The target is [ribosomal protein bS18]-alanine N-acetyltransferase from Pseudomonadota.

Target sequence: MRVAHLDAVMALEQASYEFPWTRGNFIDSLHAGYPAQLLRETPGGVPVGYYVAMAGFDEMHLLNITVAPAARRRGYARFMLDALAAHCRQVELGSLWLEVRESNTGARELYERYGFALVGRRRGYYPAQGGRREDALLMSLVVAPDEG

Starting minibinder sequence: MTLELVPLSDPSARASAAVRAWRRARREFRRARREDGLSDDEEVEFIRELRAALLEALGLPPR

Predicted starting complex, target first:
Amino acid sequence: MRVAHLDAVMALEQASYEFPWTRGNFIDSLHAGYPAQLLRETPGGVPVGYYVAMAGFDEMHLLNITVAPAARRRGYARFMLDALAAHCRQVELGSLWLEVRESNTGARELYERYGFALVGRRRGYYPAQGGRREDALLMSLVVAPDEG
Amino acid sequence: MTLELVPLSDPSARASAAVRAWRRARREFRRARREDGLSDDEEVEFIRELRAALLEALGLPPR
């Protein structure tokens, strides 16, 4: 992995989250062999997002998907989800799972439109401001075989 | 403009021992519990607990 790629990921992570992953967190997940990609608007161009996932036994888990705040609403999250779903088909994993903050209405709507279904809830999973906790919604997507 | 996806991980890297143990536990649960007729809710709970345990073992904050 190149230093410039990780620097770009760290900059986006720190701009996007109150509780960002550390550089060590990314290094450790990349050494674990997780599917992870950086999205640029053009080859060699401006970094606008990234994702980190992990293959389970018969399912894929999305651990982090991030679009630069200034680049949102341009279909970049959908583009990365399409790429991850295509990877799931290639490695024969039939579903994709994620967790999302209950209050993150924009992400929930994106996932529902993409085809994710709500399958569970974890109370108090996420840290929130003032030492409070927030529920996580567990969502899953059935990944259809590639017909194309 | 053509969007570019750049791999961050080494595709030849082996999964860590923690991830491999997690995959084994998931496989064993799916096989044994499905044969016993466990509900979808029980499977979801198992996946949720395994996911949380893996993130904790890797020191990854929930996202």

However plausible they look, the structures and binding effects described here are computed predictions, not measurements.

The first variant makes the binder substitutions L8K, R48M and L58Y, and it comes out behind the starting design in the prediction. No reliable placement on the target emerges. The original L8 nestles among target H5, V9, L30 and L38, a largely nonpolar site that would probably accommodate a charged lysine poorly, although the other substitutions may share the blame. The starting design remains the incumbent, the best so far and the basis for the next variant.

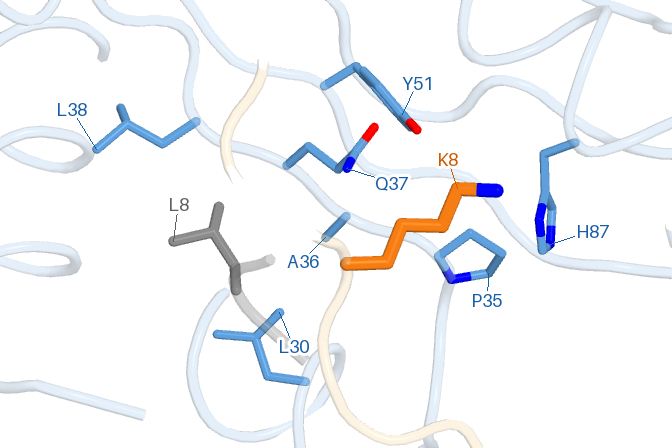
L8K is overlaid on the earlier pose near target L30, A36 and L38, with the old side chain gray, the new one orange and target residues blue. Throughout, dashed lines are the polar contacts of just the one model drawn; the text goes by what most predictions agree on, which may be fewer bonds.

With A13Q and A52R, the modelled interaction is essentially unchanged. In a binder loop, Q13 adds a hydrogen bond to the backbone of target H31, while in the second helix R52 puts a positive charge beside target R122. A gain and a repulsion may cancel, or neither may matter much. Neither substitution is kept.

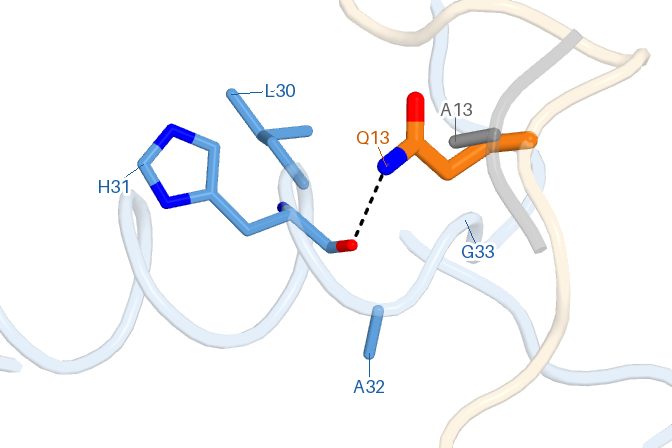
A13Q is shown beside target L30, H31, A32 and G33.

Combining S9L with W22I gives a poorer predicted binder, whose position on the target is uncertain. In the incumbent, S9 hydrogen-bonds to the backbone of target Y34, and W22 in the first helix rests against target M54, G56 and H61. Leucine has no hydroxyl to offer, and beta-branched isoleucine may fit this helical site awkwardly, so either could be responsible.

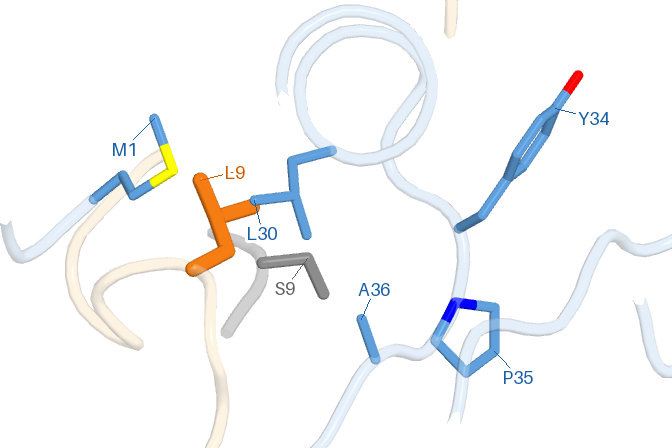
S9L appears with target Y34, P35 and A36.

The variant carrying M1V, R23Q and R63Q underperforms in silico. It yields no dependable complex, leaving only the old contacts to consider. Binder M1 grazes the target, R23 hydrogen-bonds to the backbone of target A55, and the terminal R63 forms a salt bridge with target E13. Both arginines change together, so their effects cannot be separated here.

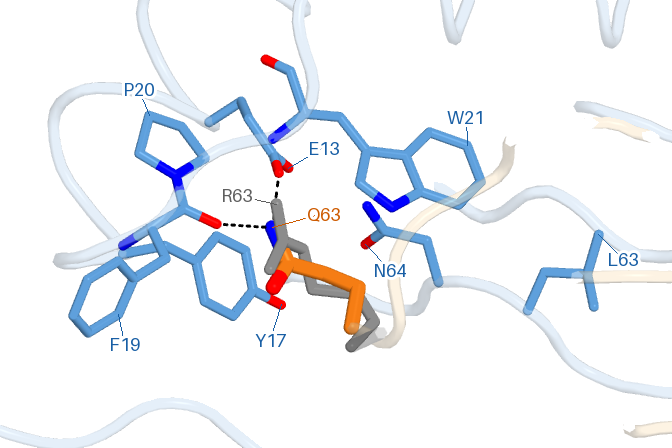
R63Q is drawn among target E13, Y17, F19 and W21.

P7Q, S16P and R63Q together come out far ahead in the prediction. Q63 trades the salt bridge with target E13 for a hydrogen bond, while retaining the bond to the F19 backbone and contact with Y17, W21 and N64. A neutral amide therefore seems adequate for this site. Binder P16 settles against target A32 and may stiffen its loop, whereas Q7 on the strand stays peripheral. The credit belongs to the set, and all three substitutions enter the new incumbent.

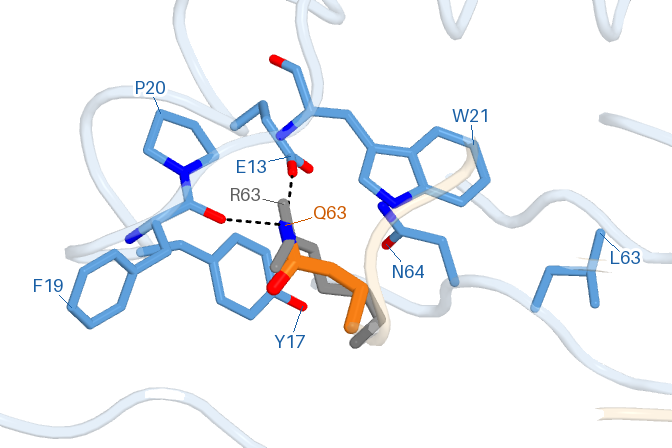
R63Q is seen with target E13, Y17, W21 and N64.

When M1V and W22F are introduced, the modelled interaction gets much weaker. F22 leaves the tryptophan's site on target M54, G56 and H61 and meets F57 instead. Nearby, binder R23 loses contact with target G56, and binder R26 loses its salt bridge to target D58. V1 only brushes target E41. The disturbance along the first helix may explain the decline, but it does not establish that phenylalanine itself is unsuitable.

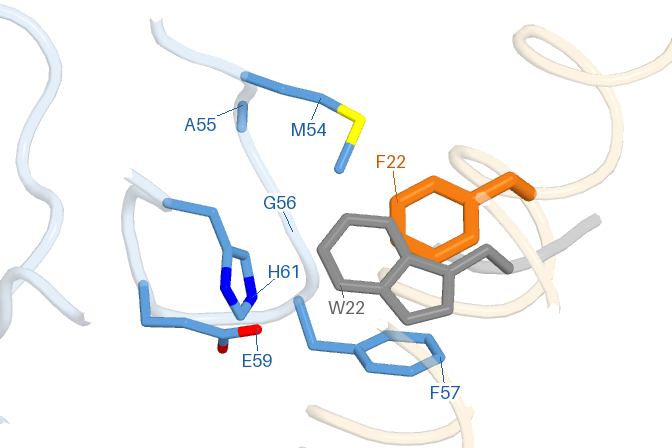
W22F is shown near target M54, G56, F57 and H61.

The pair V6D and R23L is far inferior by the score, and no trustworthy bound arrangement is found. V6 belongs to the binder strand, pairing with the backbone of target L38 and lying against H5 and R40. Aspartate is a poor strand former and could undermine that pairing. Leucine at binder position 23, meanwhile, cannot reproduce arginine's hydrogen bond to the backbone of target A55.

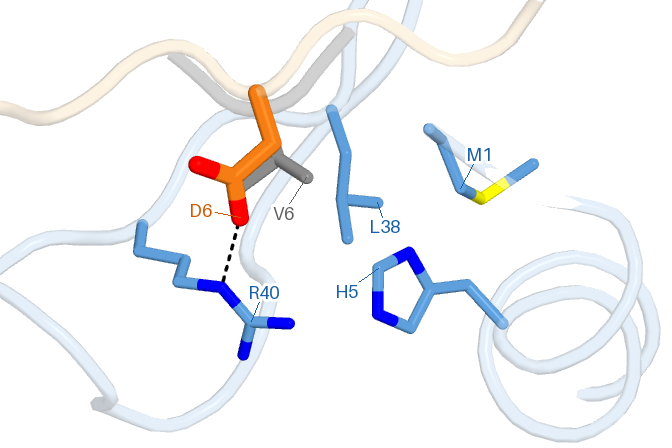
V6D appears beside target H5, L38 and R40.

A variant with D10N, I47V and R48F finishes level with the incumbent in the prediction and is not adopted. F48 removes a positive charge near target R122 and contacts target W97, E99 and L138. That looks chemically favorable, but binder L55 also loses contact with target L63. The smaller V47 still reaches target W97, and N10 remains at the fringe of the interface.

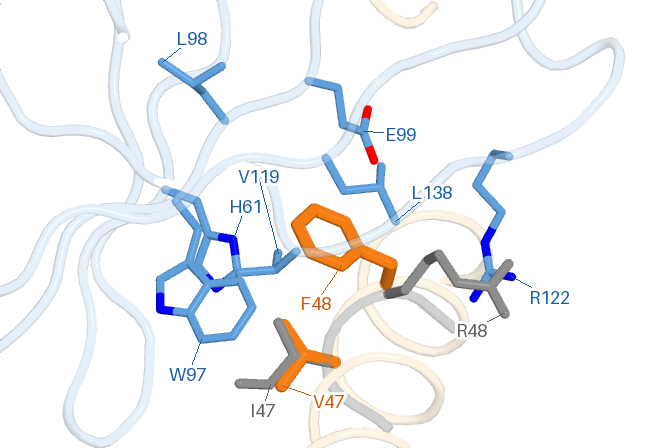
R48F and I47V are drawn with target W97, E99, R122 and L138.

P11L, I47V and L58M make a much poorer predicted binder. Each new side chain finds additional company: L11 meets target G33, V47 adds target E59, and M58 lies against target D28, A32 and Y34. Elsewhere, binder F46 and L50 gain contact with target F57, while binder S9, V19 and W22 lose contacts with target G33, Y34 and H61, respectively. These mixed changes do not readily explain so large a drop.

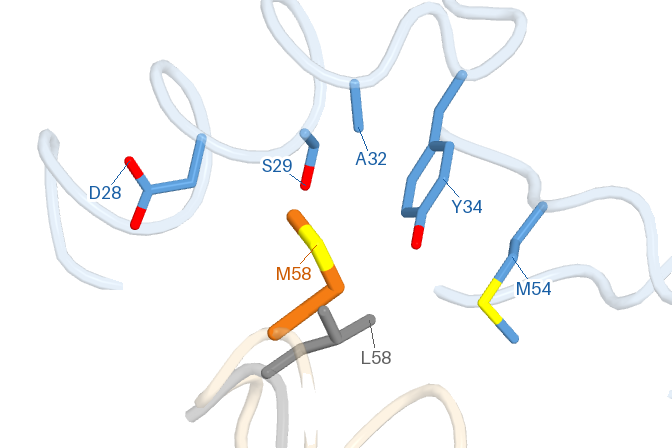
L58M is shown among target D28, A32, Y34 and M54.

Pairing A15P with W22F outperforms the incumbent in silico, and both substitutions are carried forward. This time F22 preserves the tryptophan's contacts with target M54, G56 and H61. P15 hardly engages target A32, just like the alanine before it, so any contribution may come from restricting the binder loop next to P16. The contacts show no clear source for the gain. W22F has now appeared in variants with opposite outcomes, a warning against judging a substitution apart from its companions.

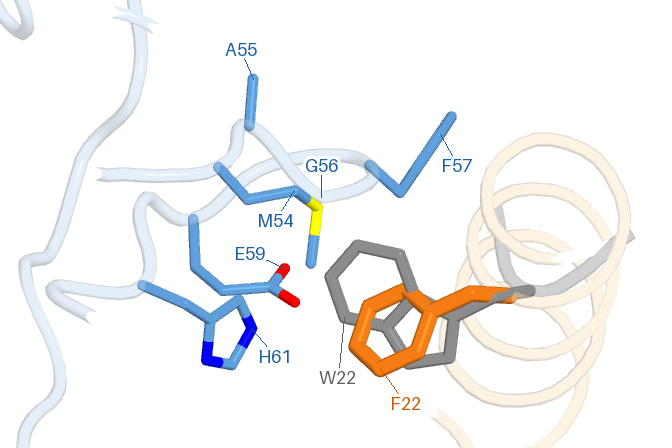
W22F is seen alongside target M54, A55, G56 and H61.

With L5D, F22M and P61V, the design falls far behind in the prediction and cannot be placed with confidence. Binder L5 normally sits against target Q37, L39 and F79, where burying an aspartate would probably be costly. As with V6D, an acid on the strand is a reasonable suspect. However, this variant also alters the first helix and removes the binder proline that rests on target W21.

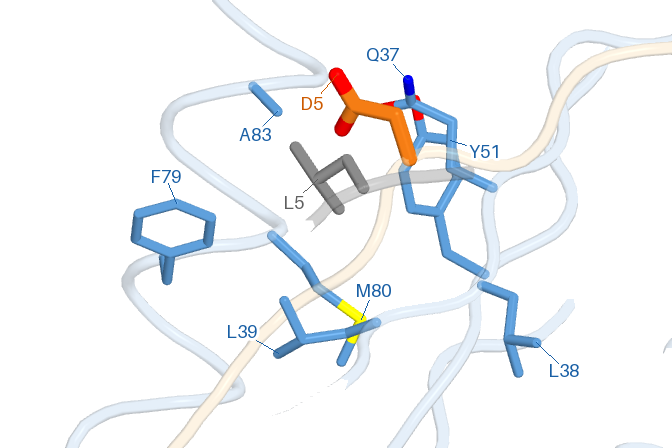
L5D is overlaid on the earlier pose near target Q37, L39 and F79.

M1V, R48F and L58M leave predicted binding about where it was, so the incumbent stands. F48 contacts target E99 and L138, and binder R51 gains a hydrogen bond to the backbone of target W97. V1 has no lasting contact, and M58 only skims the surface. M1V and L58M each appeared earlier in a variant that fared badly, but evidently both can be tolerated.

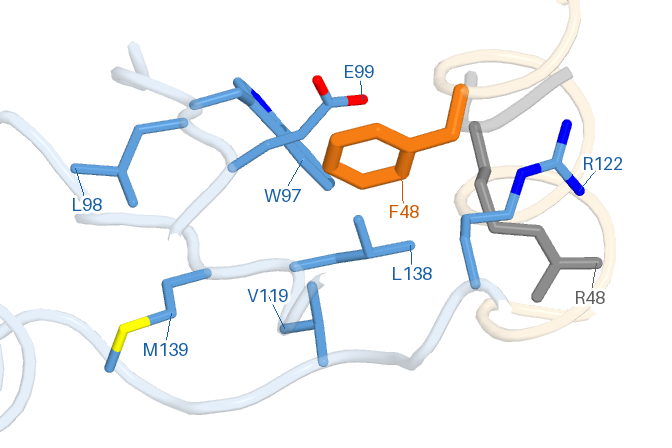
R48F is drawn near target W97, E99, R122 and L138.

The modelled interaction becomes far weaker with P11L and R51V. In the binder's second helix, R51 forms a salt bridge with target E99 and hydrogen-bonds to H61 and the L62 backbone. Short, nonpolar valine retains only a contact with target H61, making the loss of that polar network a likely cause. Still, L11, which now touches target P35, is not cleared: both variants containing it fall sharply.

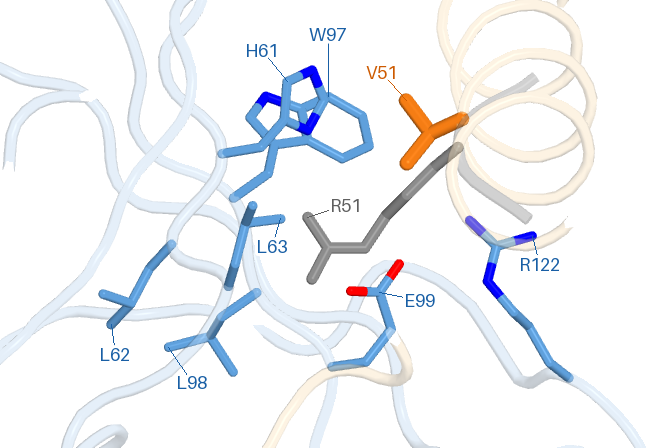
R51V appears with target H61, L62, W97 and E99.

Shortening binder side chains through V44A, I47V and E49D produces a tie by the score, and none is retained. A44 loses target W97 but keeps V119, V47 still meets target W97, and D49 preserves the salt bridge to target R122. This stretch of the second helix seems to tolerate trimming when the chemical character is conserved.

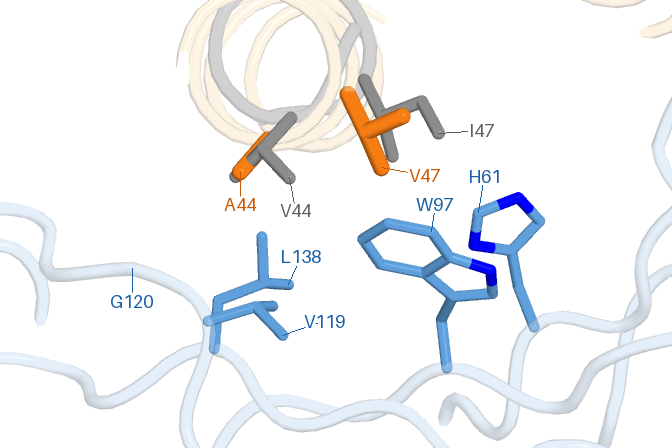
V44A and I47V are shown beside target W97, V119 and L138.

A variant limited to M1V and R48F performs much like the incumbent in silico and is set aside. V1 again makes no persistent contact. F48 lies against target R122 and L138, relieving the like-charge pairing but giving up arginine's hydrogen bond to the backbone of target R121. The exchange may be roughly even.

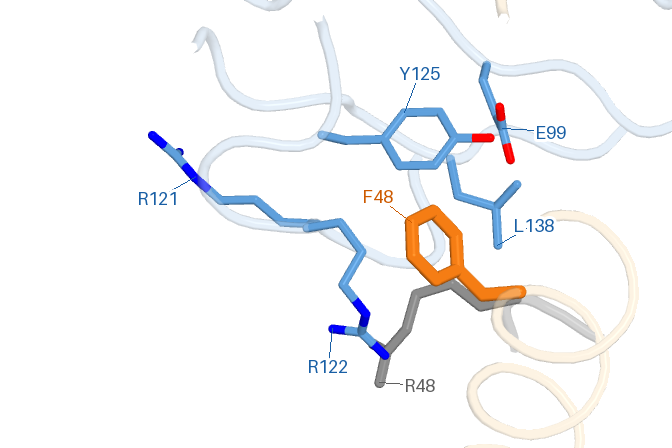
R48F is seen with target R121, R122 and L138.

F22Q combined with R48F is a better predicted binder and becomes the incumbent. F48 now fits among target E99, R122, Y125 and L138. Q22 has no stable target contact, and binder V19 releases target Y34 and M54, but binder F46, I47 and L50 gain contacts with target F57, E59 and G56, respectively. One reading is that losing the ring at position 22 lets the second helix seat more closely. Earlier variants containing R48F only tie, which points to F22Q or the combination, though F22Q is not tested alone.

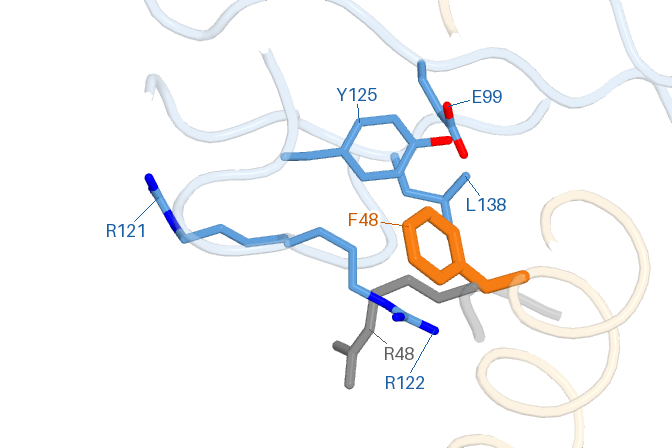
R48F is drawn among target E99, R122, Y125 and L138.

E4L, A13Y and F46L underperform in silico by a wide margin. L4 keeps the backbone pairing with target R40 but loses glutamate's salt bridge to that residue and its hydrogen bond to target G44. L46 scarcely reaches target F57, and binder R23 loses its hydrogen bonds to the backbone of target A55 and G56. New contacts, including Y13 against target H31, apparently fail to compensate for losses spread across the strand and both helices.

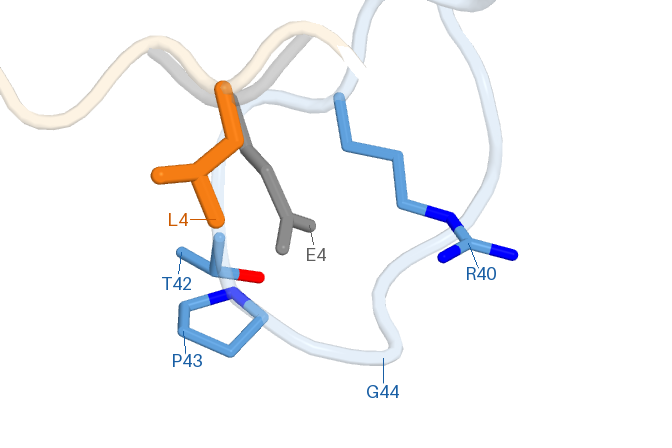
E4L appears near target R40, T42, P43 and G44.

The variant with V44A, E45D and Q63R is markedly inferior by the score. R63 restores the salt bridge to target E13, but A44 withdraws from target W97 and V119, and D45 loses the salt bridge to target R122. Binder F46 and I47 also give up their recently gained contacts, while V19 returns to target Y34 and M54. The second helix seems to lose its closer seating. Since V44A was tolerated earlier, the cause may lie in the other substitutions or the changed background.

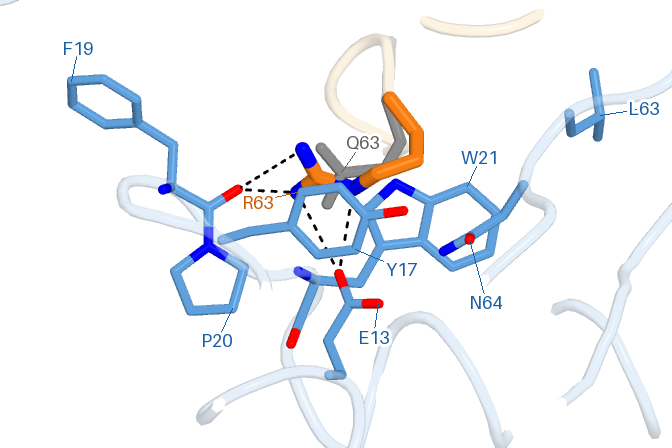
Q63R is shown with target E13, Y17, P20 and W21.

The best design overall is the incumbent established by F22Q and R48F. Relative to the start, it carries P7Q, A15P, S16P, W22Q, R48F and R63Q, and it comes out far ahead in the prediction, with a confidently modelled interface.

Final sequence: MTLELVQLSDPSARPPAAVRAQRRARREFRRARREDGLSDDEEVEFIFELRAALLEALGLPPQ

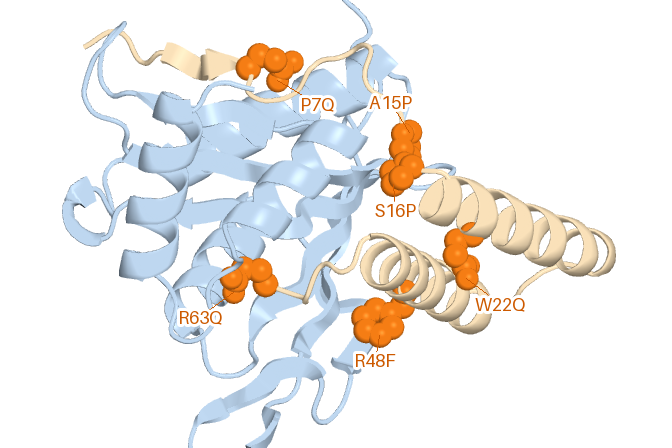
The whole final complex is shown with the target pale blue, the binder pale orange and side chains that differ from the start as orange spheres.

For this target, the predictions favor a binder strand and adjoining loop that pair with the backbone of target A36, L38 and R40. Binder positions 3, 5, 6 and 8 supply nonpolar side chains, and glutamate at 4 complements target R40. Prolines at binder positions 15 and 16 accompany gains, perhaps by ordering the loop. Along the first helix, arginines at 23, 26, 27, 30 and 34 engage the target loop from A55 to D58, while binder position 22 need not be aromatic or make contact.

On the binder's second helix, the favored pattern is hydrophobic side chains at 44, 46, 47, 48 and 50 against target F57, W97, V119 and L138, continued by leucines at 54, 55 and 58. Binder R51 pairs with target E99, and binder E45 with target R122. The binder's tail lays L60 and P61 against target W21 and ends in a glutamine that hydrogen-bonds to target E13.

Because every variant changes several residues, the cautions are inferences. The predictions argue against charges at binder positions 5, 6 and 8, leucine at 11, and removing the polar interactions of E4, R23, E45 or R51. They also give no reason to assume that an added contact or salt bridge will by itself improve a design.